The target was the bacterial large ribosomal subunit protein uL13.

Target sequence: MSAEVNTVSSRRQTTLTTDPSKVSRRWIHVDAAGVPLGRLAAEVAQVLMGKHRPDYTPHVDTGEYVIITNASKIEMTGNKAAHNTRQHYTRYPGGLREETYGELRDRDPELLINDAVRRMMPKNRLSRVMLQKLNVFPGADHTFAAKKPVKMTIL

Starting binder sequence: DEFYRILEMMQFYKDLRLEDLDDDFDPEDIEFWVDTFEEMIEELPDEEEREFLRERLREFEEALSQ

Structure prediction before any mutation:
């Protein structure tokens, strides 16, 4: 009997298709050391979007929380580190006209990874919510031990 | 397994673009997707696998350009 949600109770009164606060989310820990940037970004974006979850709903964030550590040790191919650049800048007037991905990794590895993951996601409001679940740390330590994150290895 | 993982990822991103209720994809991000998969493909050790996936990548890019 309890298999059917009864309209007499308040179970059906919710106006949401799926309540994000009721989605059971894991905390996933990814060690970026030695992992190619593009592969990491593509895999992490999928985890943030929750596409493989059975409760995936196009309009609802069903993704996991993600912790990335060792962002400063992210791997890039020789071509990518030297050839890929970030063109815009905080001070455009020629301070840093072309900053290679290798240079960006040295200066701000958190930005490098956040930007790569963001680019692997659609540019909409839901994706901005999903990106709030991404937590990037340059070194091996992070601040989410209490969440008991599950380690995910990217090969 | 990496070969099949790349195929699976390309299919996921293709579906994502085609099923997106908010069709707000930046063309530069589509290029980033293609570049990312190209890099993953070129890291494969097997030339036959690389050639196969290069063709799938061309189809992927064409589908997203429509």

All structures and binding effects described here were predicted by computation, and none was measured.

## Round 1: D22T and E43F

D22T and E43F were tried on the starting design, the first template, and modelled binding held about steady. Binder loop position 22 had no lasting contact with either side chain. In helix 2, Phe43 exchanged a salt bridge to target Arg39 for packing against target Pro36, which may have been an even trade. Neither edit was kept.

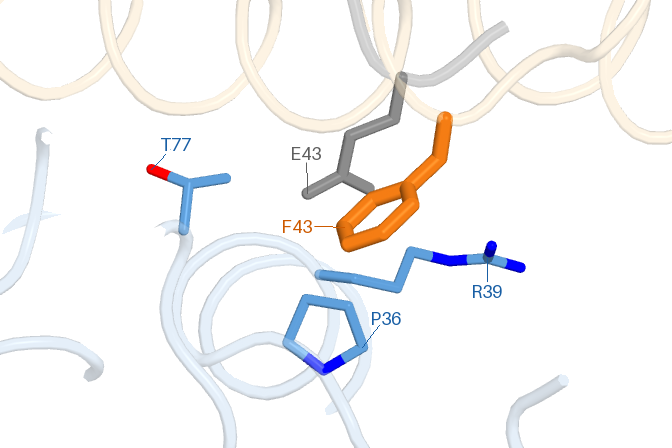
E43F beside target Pro36, Arg39 and Thr77, with the old side chain gray, the new one orange and target residues blue. Throughout, dashed lines are the polar contacts of just the one model drawn; the text follows the consensus of the predictions, so the two can differ.

## Round 2: T36H

T36H left the design a far weaker predicted binder and was discarded. In helix 2, the binder's Thr36 had rested against target Gly38, whereas the histidine variant could not be placed reliably. Glycine allows a close approach, probably leaving too little room for an imidazole ring.

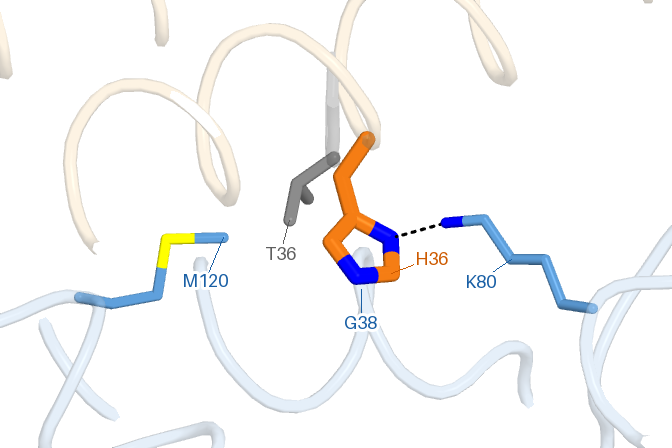
T36H with target Gly38, Lys80 and Met120.

## Round 3: Y13A and F32Y

Y13A with F32Y was a large loss for predicted binding, so the template stood. The binder's Tyr13 had hydrogen-bonded to the target backbone at Ala42 and Met120, while its Phe32 lay against target Ala116, Arg119 and Met120. No dependable bound structure emerged, and either removing one ring or adding a hydroxyl to the other could have been responsible.

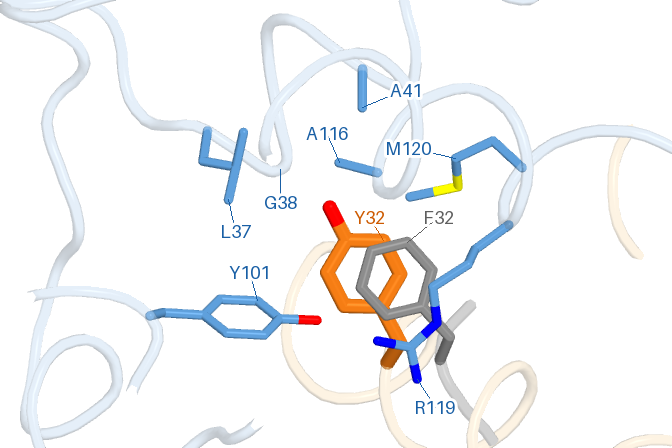
F32Y among target residues including Ala116, Arg119 and Met120.

## Round 4: E2I

With E2I, the binder was expected to bind about as tightly, and the edit was not adopted. Glu2, in binder helix 1, had formed a salt bridge with target Arg39; isoleucine found no lasting partner. The bridge seemed dispensable, perhaps because the binder's Glu43 also paired with that arginine.

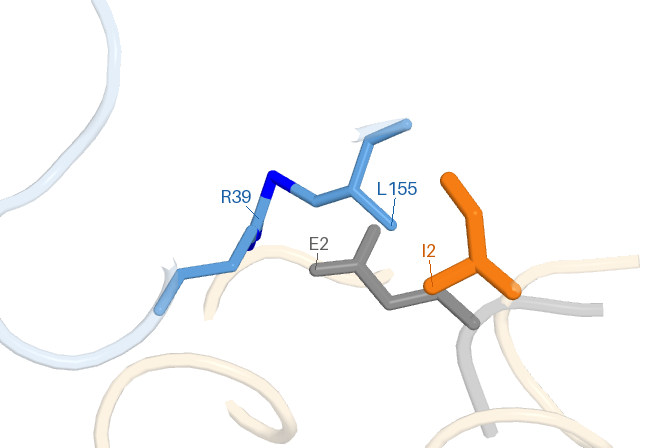
E2I with target Arg39 and Leu155.

## Round 5: Y13L

Against the template, Y13L was computed to bind worse and was dropped. In binder helix 1, leucine lost both of the tyrosine's hydrogen bonds to the target backbone and only grazed target Met120. Hydrophobicity alone appeared insufficient without the reach and flat face of a ring.

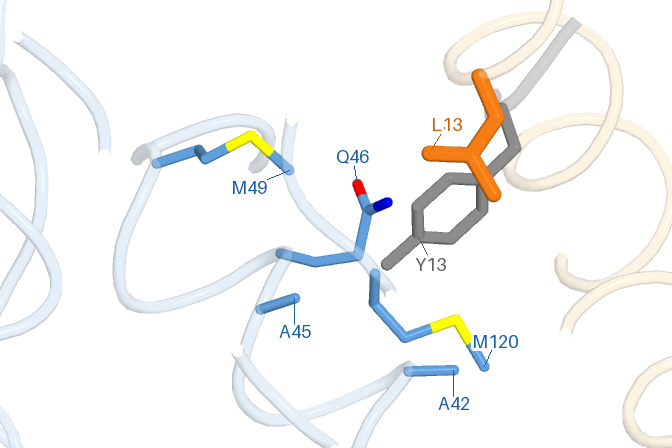
Y13L with target Ala42, Ala45, Gln46, Met49 and Met120.

## Round 6: Y13N

Y13N was tried; modelled binding dropped, and the template was retained. Although polar, asparagine reproduced neither hydrogen bond and scarcely reached target Met120, again suggesting too small a side chain. The binder shifted, its Phe25 leaving target Pro122 and its Glu28 pairing with target Arg119.

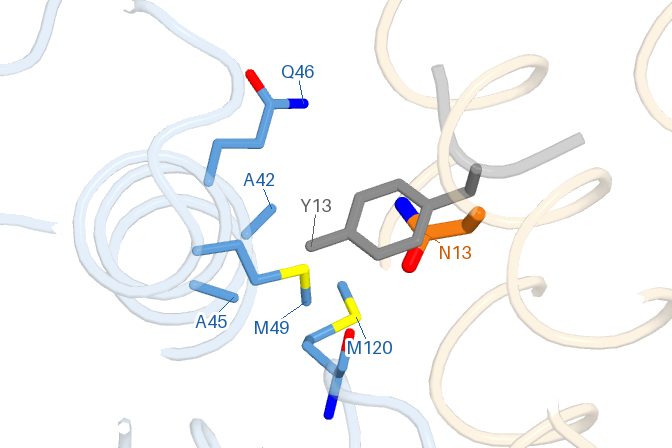
Y13N with target Ala42, Ala45, Gln46, Met49 and Met120.

## Round 7: W33M

W33M made the design a far stronger predicted binder, and this variant became the template. In binder helix 2, methionine preserved the packing on target Met120 but gave up tryptophan's hydrogen bond to the backbone of target Arg119. The binder's Arg17 now bonded to that backbone and lay against target Pro122, which binder Phe25 had released, while binder Tyr13 gained contact with target Ala45. A slim, flexible side chain plausibly let helix 1 settle where the bulky indole had not.

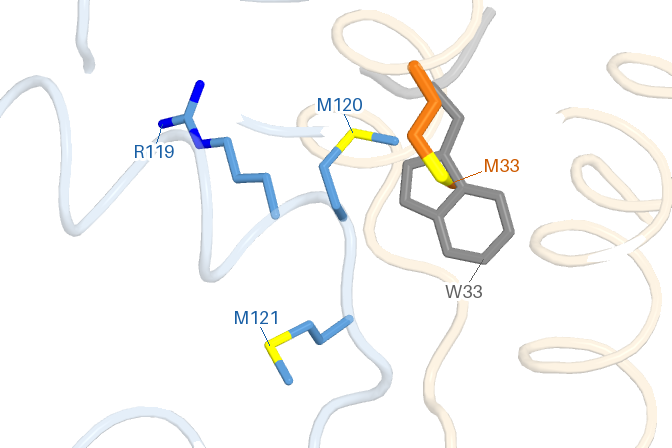
W33M with target Arg119, Met120 and Met121.

## Round 8: D24P and M40I

D24P with M40I was a loss for predicted binding, and both were set aside. The binder's loop residue Pro24 met target Pro122 and made a main-chain hydrogen bond with target Lys123, while Ile40 in helix 2 maintained contact with target Arg39. However, binder Tyr13 left target Ala42 and Ala45, moving its backbone partner from Ala42 to Met120. This rearrangement may have outweighed the loop's gains, although neither edit was isolated.

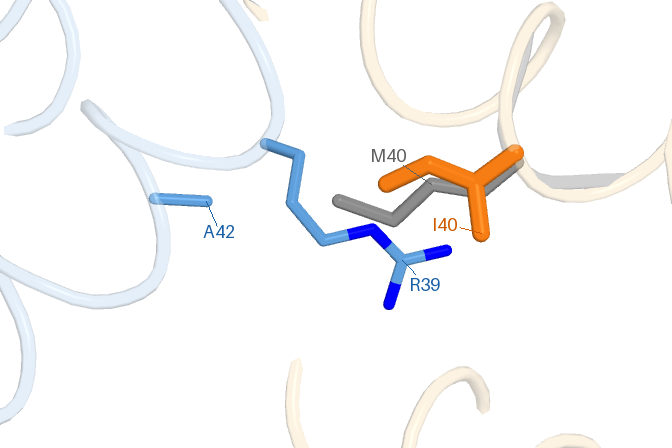
M40I with target Arg39 and Ala42.

## Round 9: F25W

With F25W, the binder was expected to bind less tightly, so phenylalanine stayed. This binder loop position had no persistent contact in the template, and tryptophan reached target Pro122 and Lys123. Yet binder Tyr13 again withdrew from target Ala42 and Ala45, suggesting that the added loop contact came at the expense of helix 1.

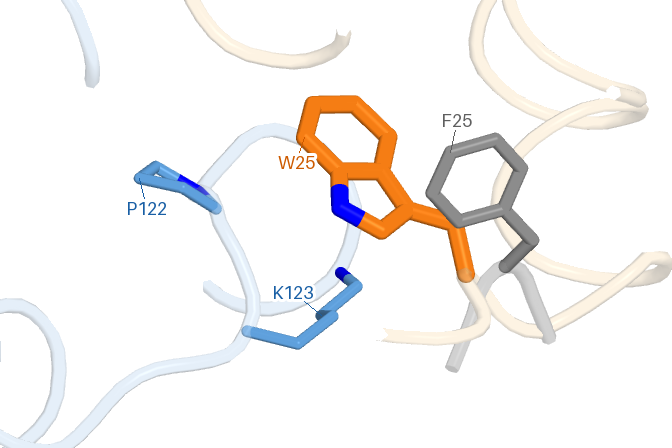
F25W with target Pro122 and Lys123.

## Round 10: F32Y and E39W

Relative to the template, F32Y with E39W was computed to bind far worse and was rejected. The binder's Tyr32 lost phenylalanine's contacts with target Leu37 and Ala41, a nonpolar surface probably ill suited to a hydroxyl. Its Trp39 lay against target Pro36, Thr77 and Gly78 but forfeited glutamate's hydrogen bond to Thr77 and salt bridge to target Lys80. Either edit could have contributed.

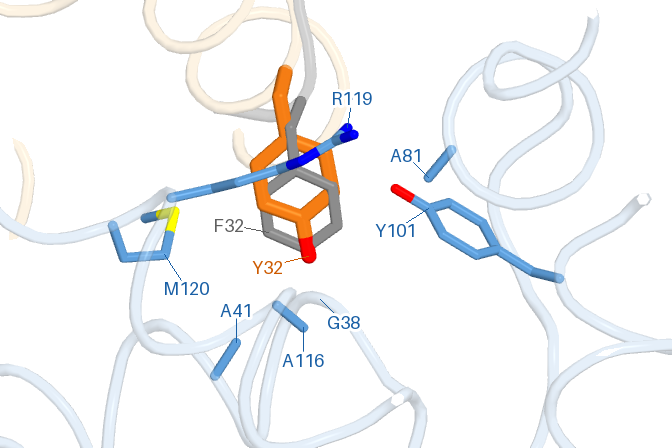
F32Y among target residues including Ala41, Ala116, Arg119 and Met120.

## Round 11: D29G and T36V

D29G and T36V were tried in helix 2; modelled binding fell, and neither was kept. Glycine removed the salt bridges from binder Asp29 to target Arg119 and Lys123, and may also have loosened the helix. Valine, similar in size to threonine, still rested on target Gly38. D29G therefore seemed the likelier cause, though it was not tested alone.

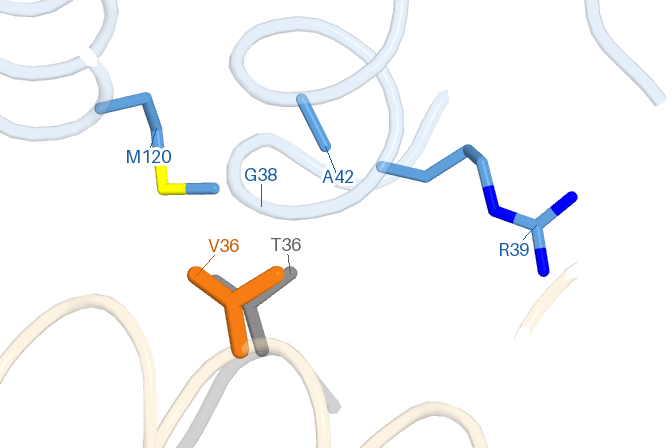
T36V with target Gly38, Arg39, Ala42 and Met120.

## Round 12: D29Y and F32D

D29Y and F32D left a far weaker predicted binder, and the template remained. The binder's Tyr29 touched target Lys123 but could not replace the salt bridges. Its Asp32 paired with target Arg119 while abandoning target Leu37, Ala41, Ala116 and Met120, and the binder moved. The new charge pair apparently could not repay the combined losses.

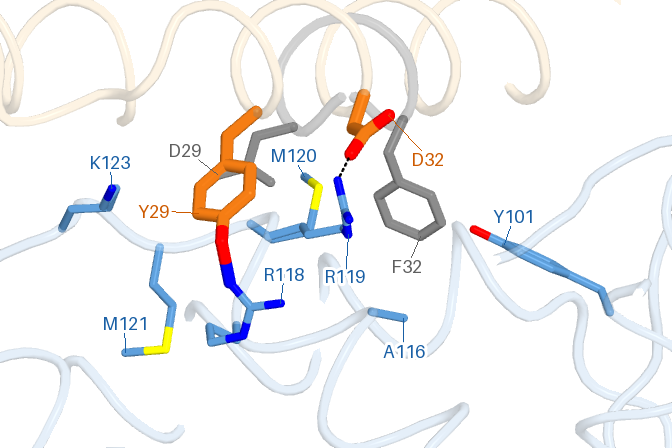
F32D and D29Y among target residues including Ala116, Arg119, Met120 and Lys123.

## Round 13: Y13F and F32N

Y13F with F32N was a predicted loss for binding, and the pair was not adopted. The binder's Phe13 lacked tyrosine's hydrogen bonds but retained most of its packing. Its Asn32 kept only target Arg119 from the patch that phenylalanine had covered, and the binder changed position. The uncovered nonpolar surface offered one plausible explanation.

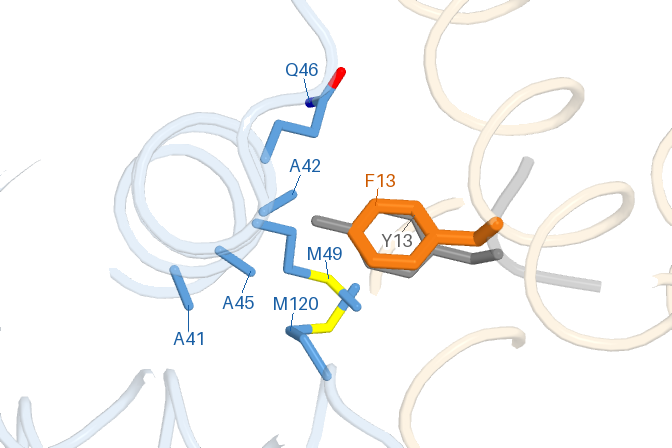
Y13F among target residues including Ala42, Ala45, Gln46 and Met120.

## Round 14: D23E and F32I

With D23E and F32I, the binder was expected to bind less tightly, and both were discarded. In the binder loop, Glu23 only brushed target Pro122, where aspartate had rested. Binder Ile32 reached target Arg119 alone, suggesting that a branched aliphatic group could not stand in for the ring, although the loop edit may have shared the cost.

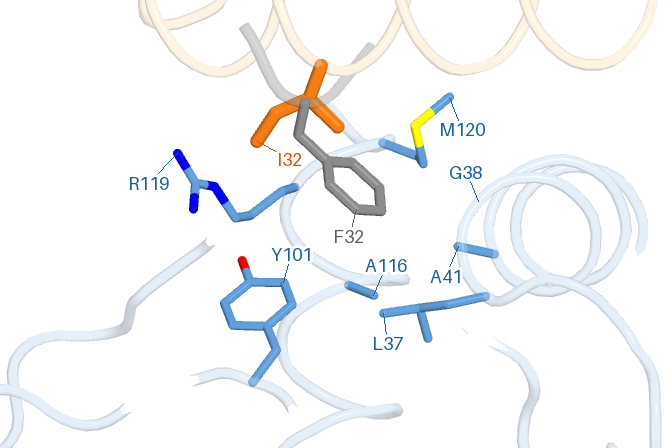
F32I among target residues including Leu37, Ala41, Ala116, Arg119 and Met120.

## Round 15: D24E

Compared with the template, D24E was computed to bind worse and was dropped. Binder Asp24 had hardly met target Lys123, whereas Glu24 formed a main-chain hydrogen bond with it. As in rounds 8 and 9, closer loop contact coincided with binder Tyr13 leaving target Ala42 and Ala45, which may explain the cost of so conservative an edit.

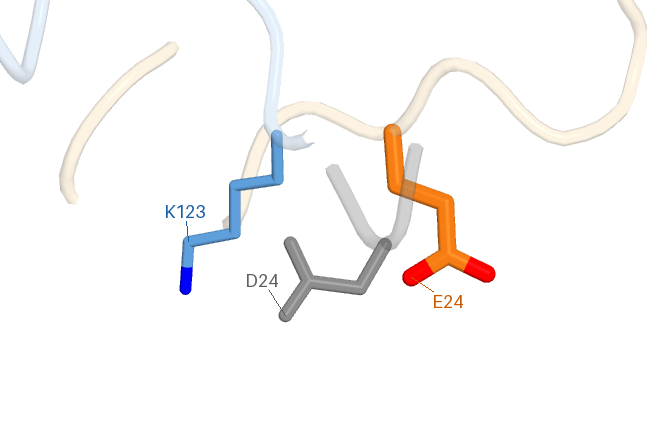
D24E with target Lys123.

## Round 16: D1S and Y13F

D1S and Y13F were tried; modelled binding rose, and the pair entered the template. Binder position 1 had no lasting contact before or after. The binder's Phe13 surrendered hydrogen bonds to the target backbone at Ala42 and Gln46 but still lay against both residues, along with Ala45, Met49 and Met120. Binder Asp23 gained a hydrogen bond to the backbone of target Lys123, and binder Asp24 a salt bridge to its side chain.

The ring thus appeared to matter more than its hydroxyl, which also pointed to F32N as the liability in round 13. A contribution from D1S could not be excluded.

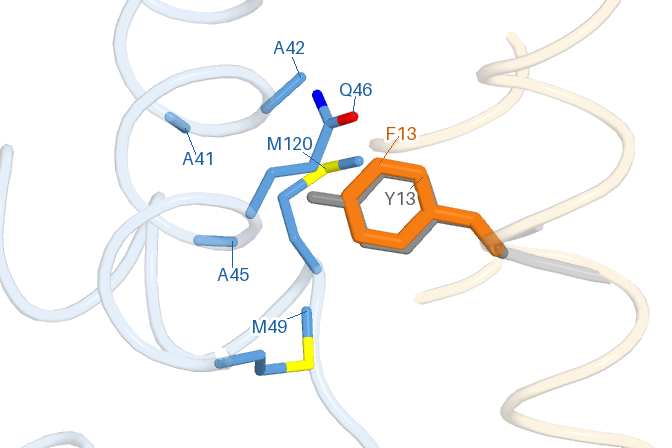
Y13F with target Ala41, Ala42, Ala45, Gln46, Met49 and Met120.

## Round 17: L16Y

L16Y left the design about as good a predicted binder and was not retained. In binder helix 1, tyrosine touched target Met49 and Pro122 as leucine had, suggesting room for a larger residue. The loop's two new interactions with target Lys123 disappeared at no evident cost.

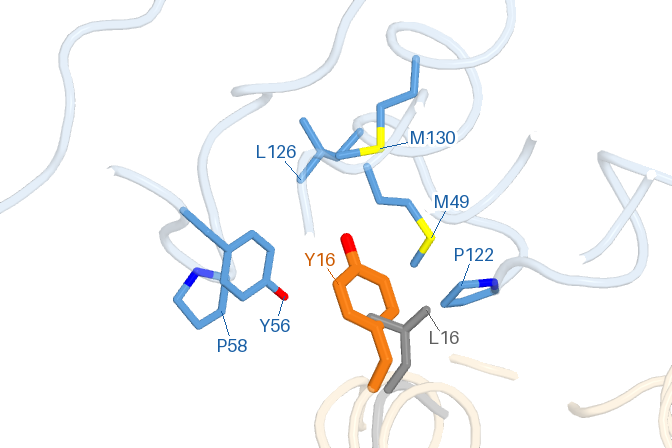
L16Y among target residues including Met49, Tyr56 and Pro122.

## Round 18: R5H and D23V

R5H with D23V was roughly neutral for predicted binding, leaving the template unchanged. In binder helix 1, His5 replaced a salt bridge to target Glu43 with a hydrogen bond, but also removed a positive charge near target Arg39; these effects may have cancelled. Binder Val23 stayed against target Pro122 without aspartate's hydrogen bond, and binder Arg17 lost its hold on the target backbone.

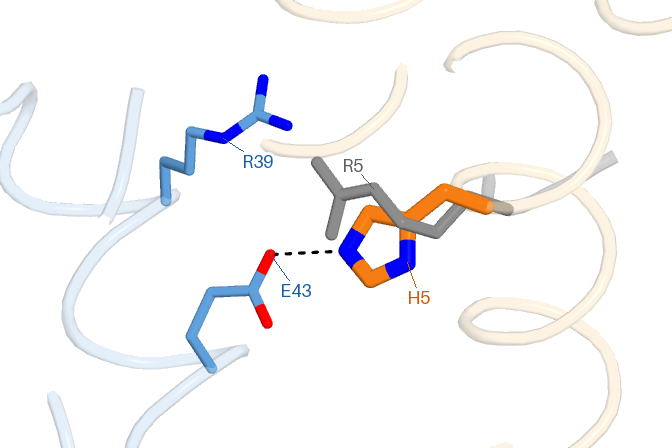
R5H with target Arg39 and Glu43.

## The resulting design and the target's preferences

The best design came from round 16. It carried D1S, Y13F and W33M and was predicted to bind far better than the starting design.

Final binder sequence: SEFYRILEMMQFFKDLRLEDLDDDFDPEDIEFMVDTFEEMIEELPDEEEREFLRERLREFEEALSQ

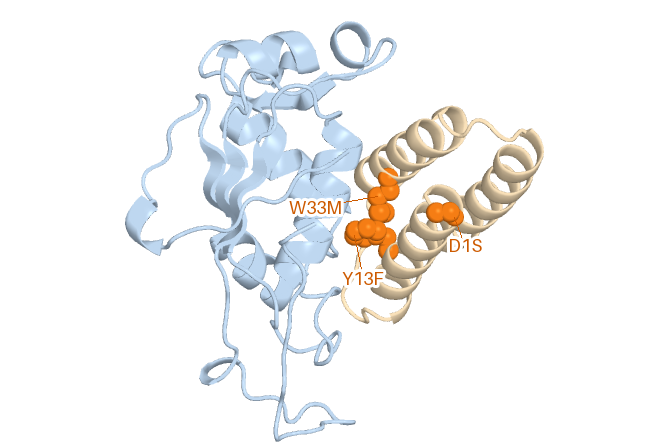
The final complex, with the target pale blue, the binder pale orange and the side chains changed by D1S, Y13F and W33M as orange spheres.

The predictions favored a nonpolar core built on two binder rings. Position 13 suited an aromatic residue, phenylalanine in the best design, against target Ala42, Ala45, Gln46, Met49 and Met120. Position 32 suited phenylalanine across target Leu37, Ala41, Ala116, Arg119 and Met120; every replacement fared worse, although each came with a second edit. Beside them, methionine in place of tryptophan at position 33 gave the clearest gain.

Around this core, the favored binders kept a small residue at 36 opposite target Gly38 and, on less direct evidence, acidic residues at 29 and 39 facing target Arg119, Lys123 and Lys80. Binder positions 2, 5, 16, 22, 23 and 43 each tolerated a substitution. The predictions argued against bulk at 36, loss of either core ring, and edits at loop positions 24 and 25 that added contacts while drawing residue 13 away from the target helix.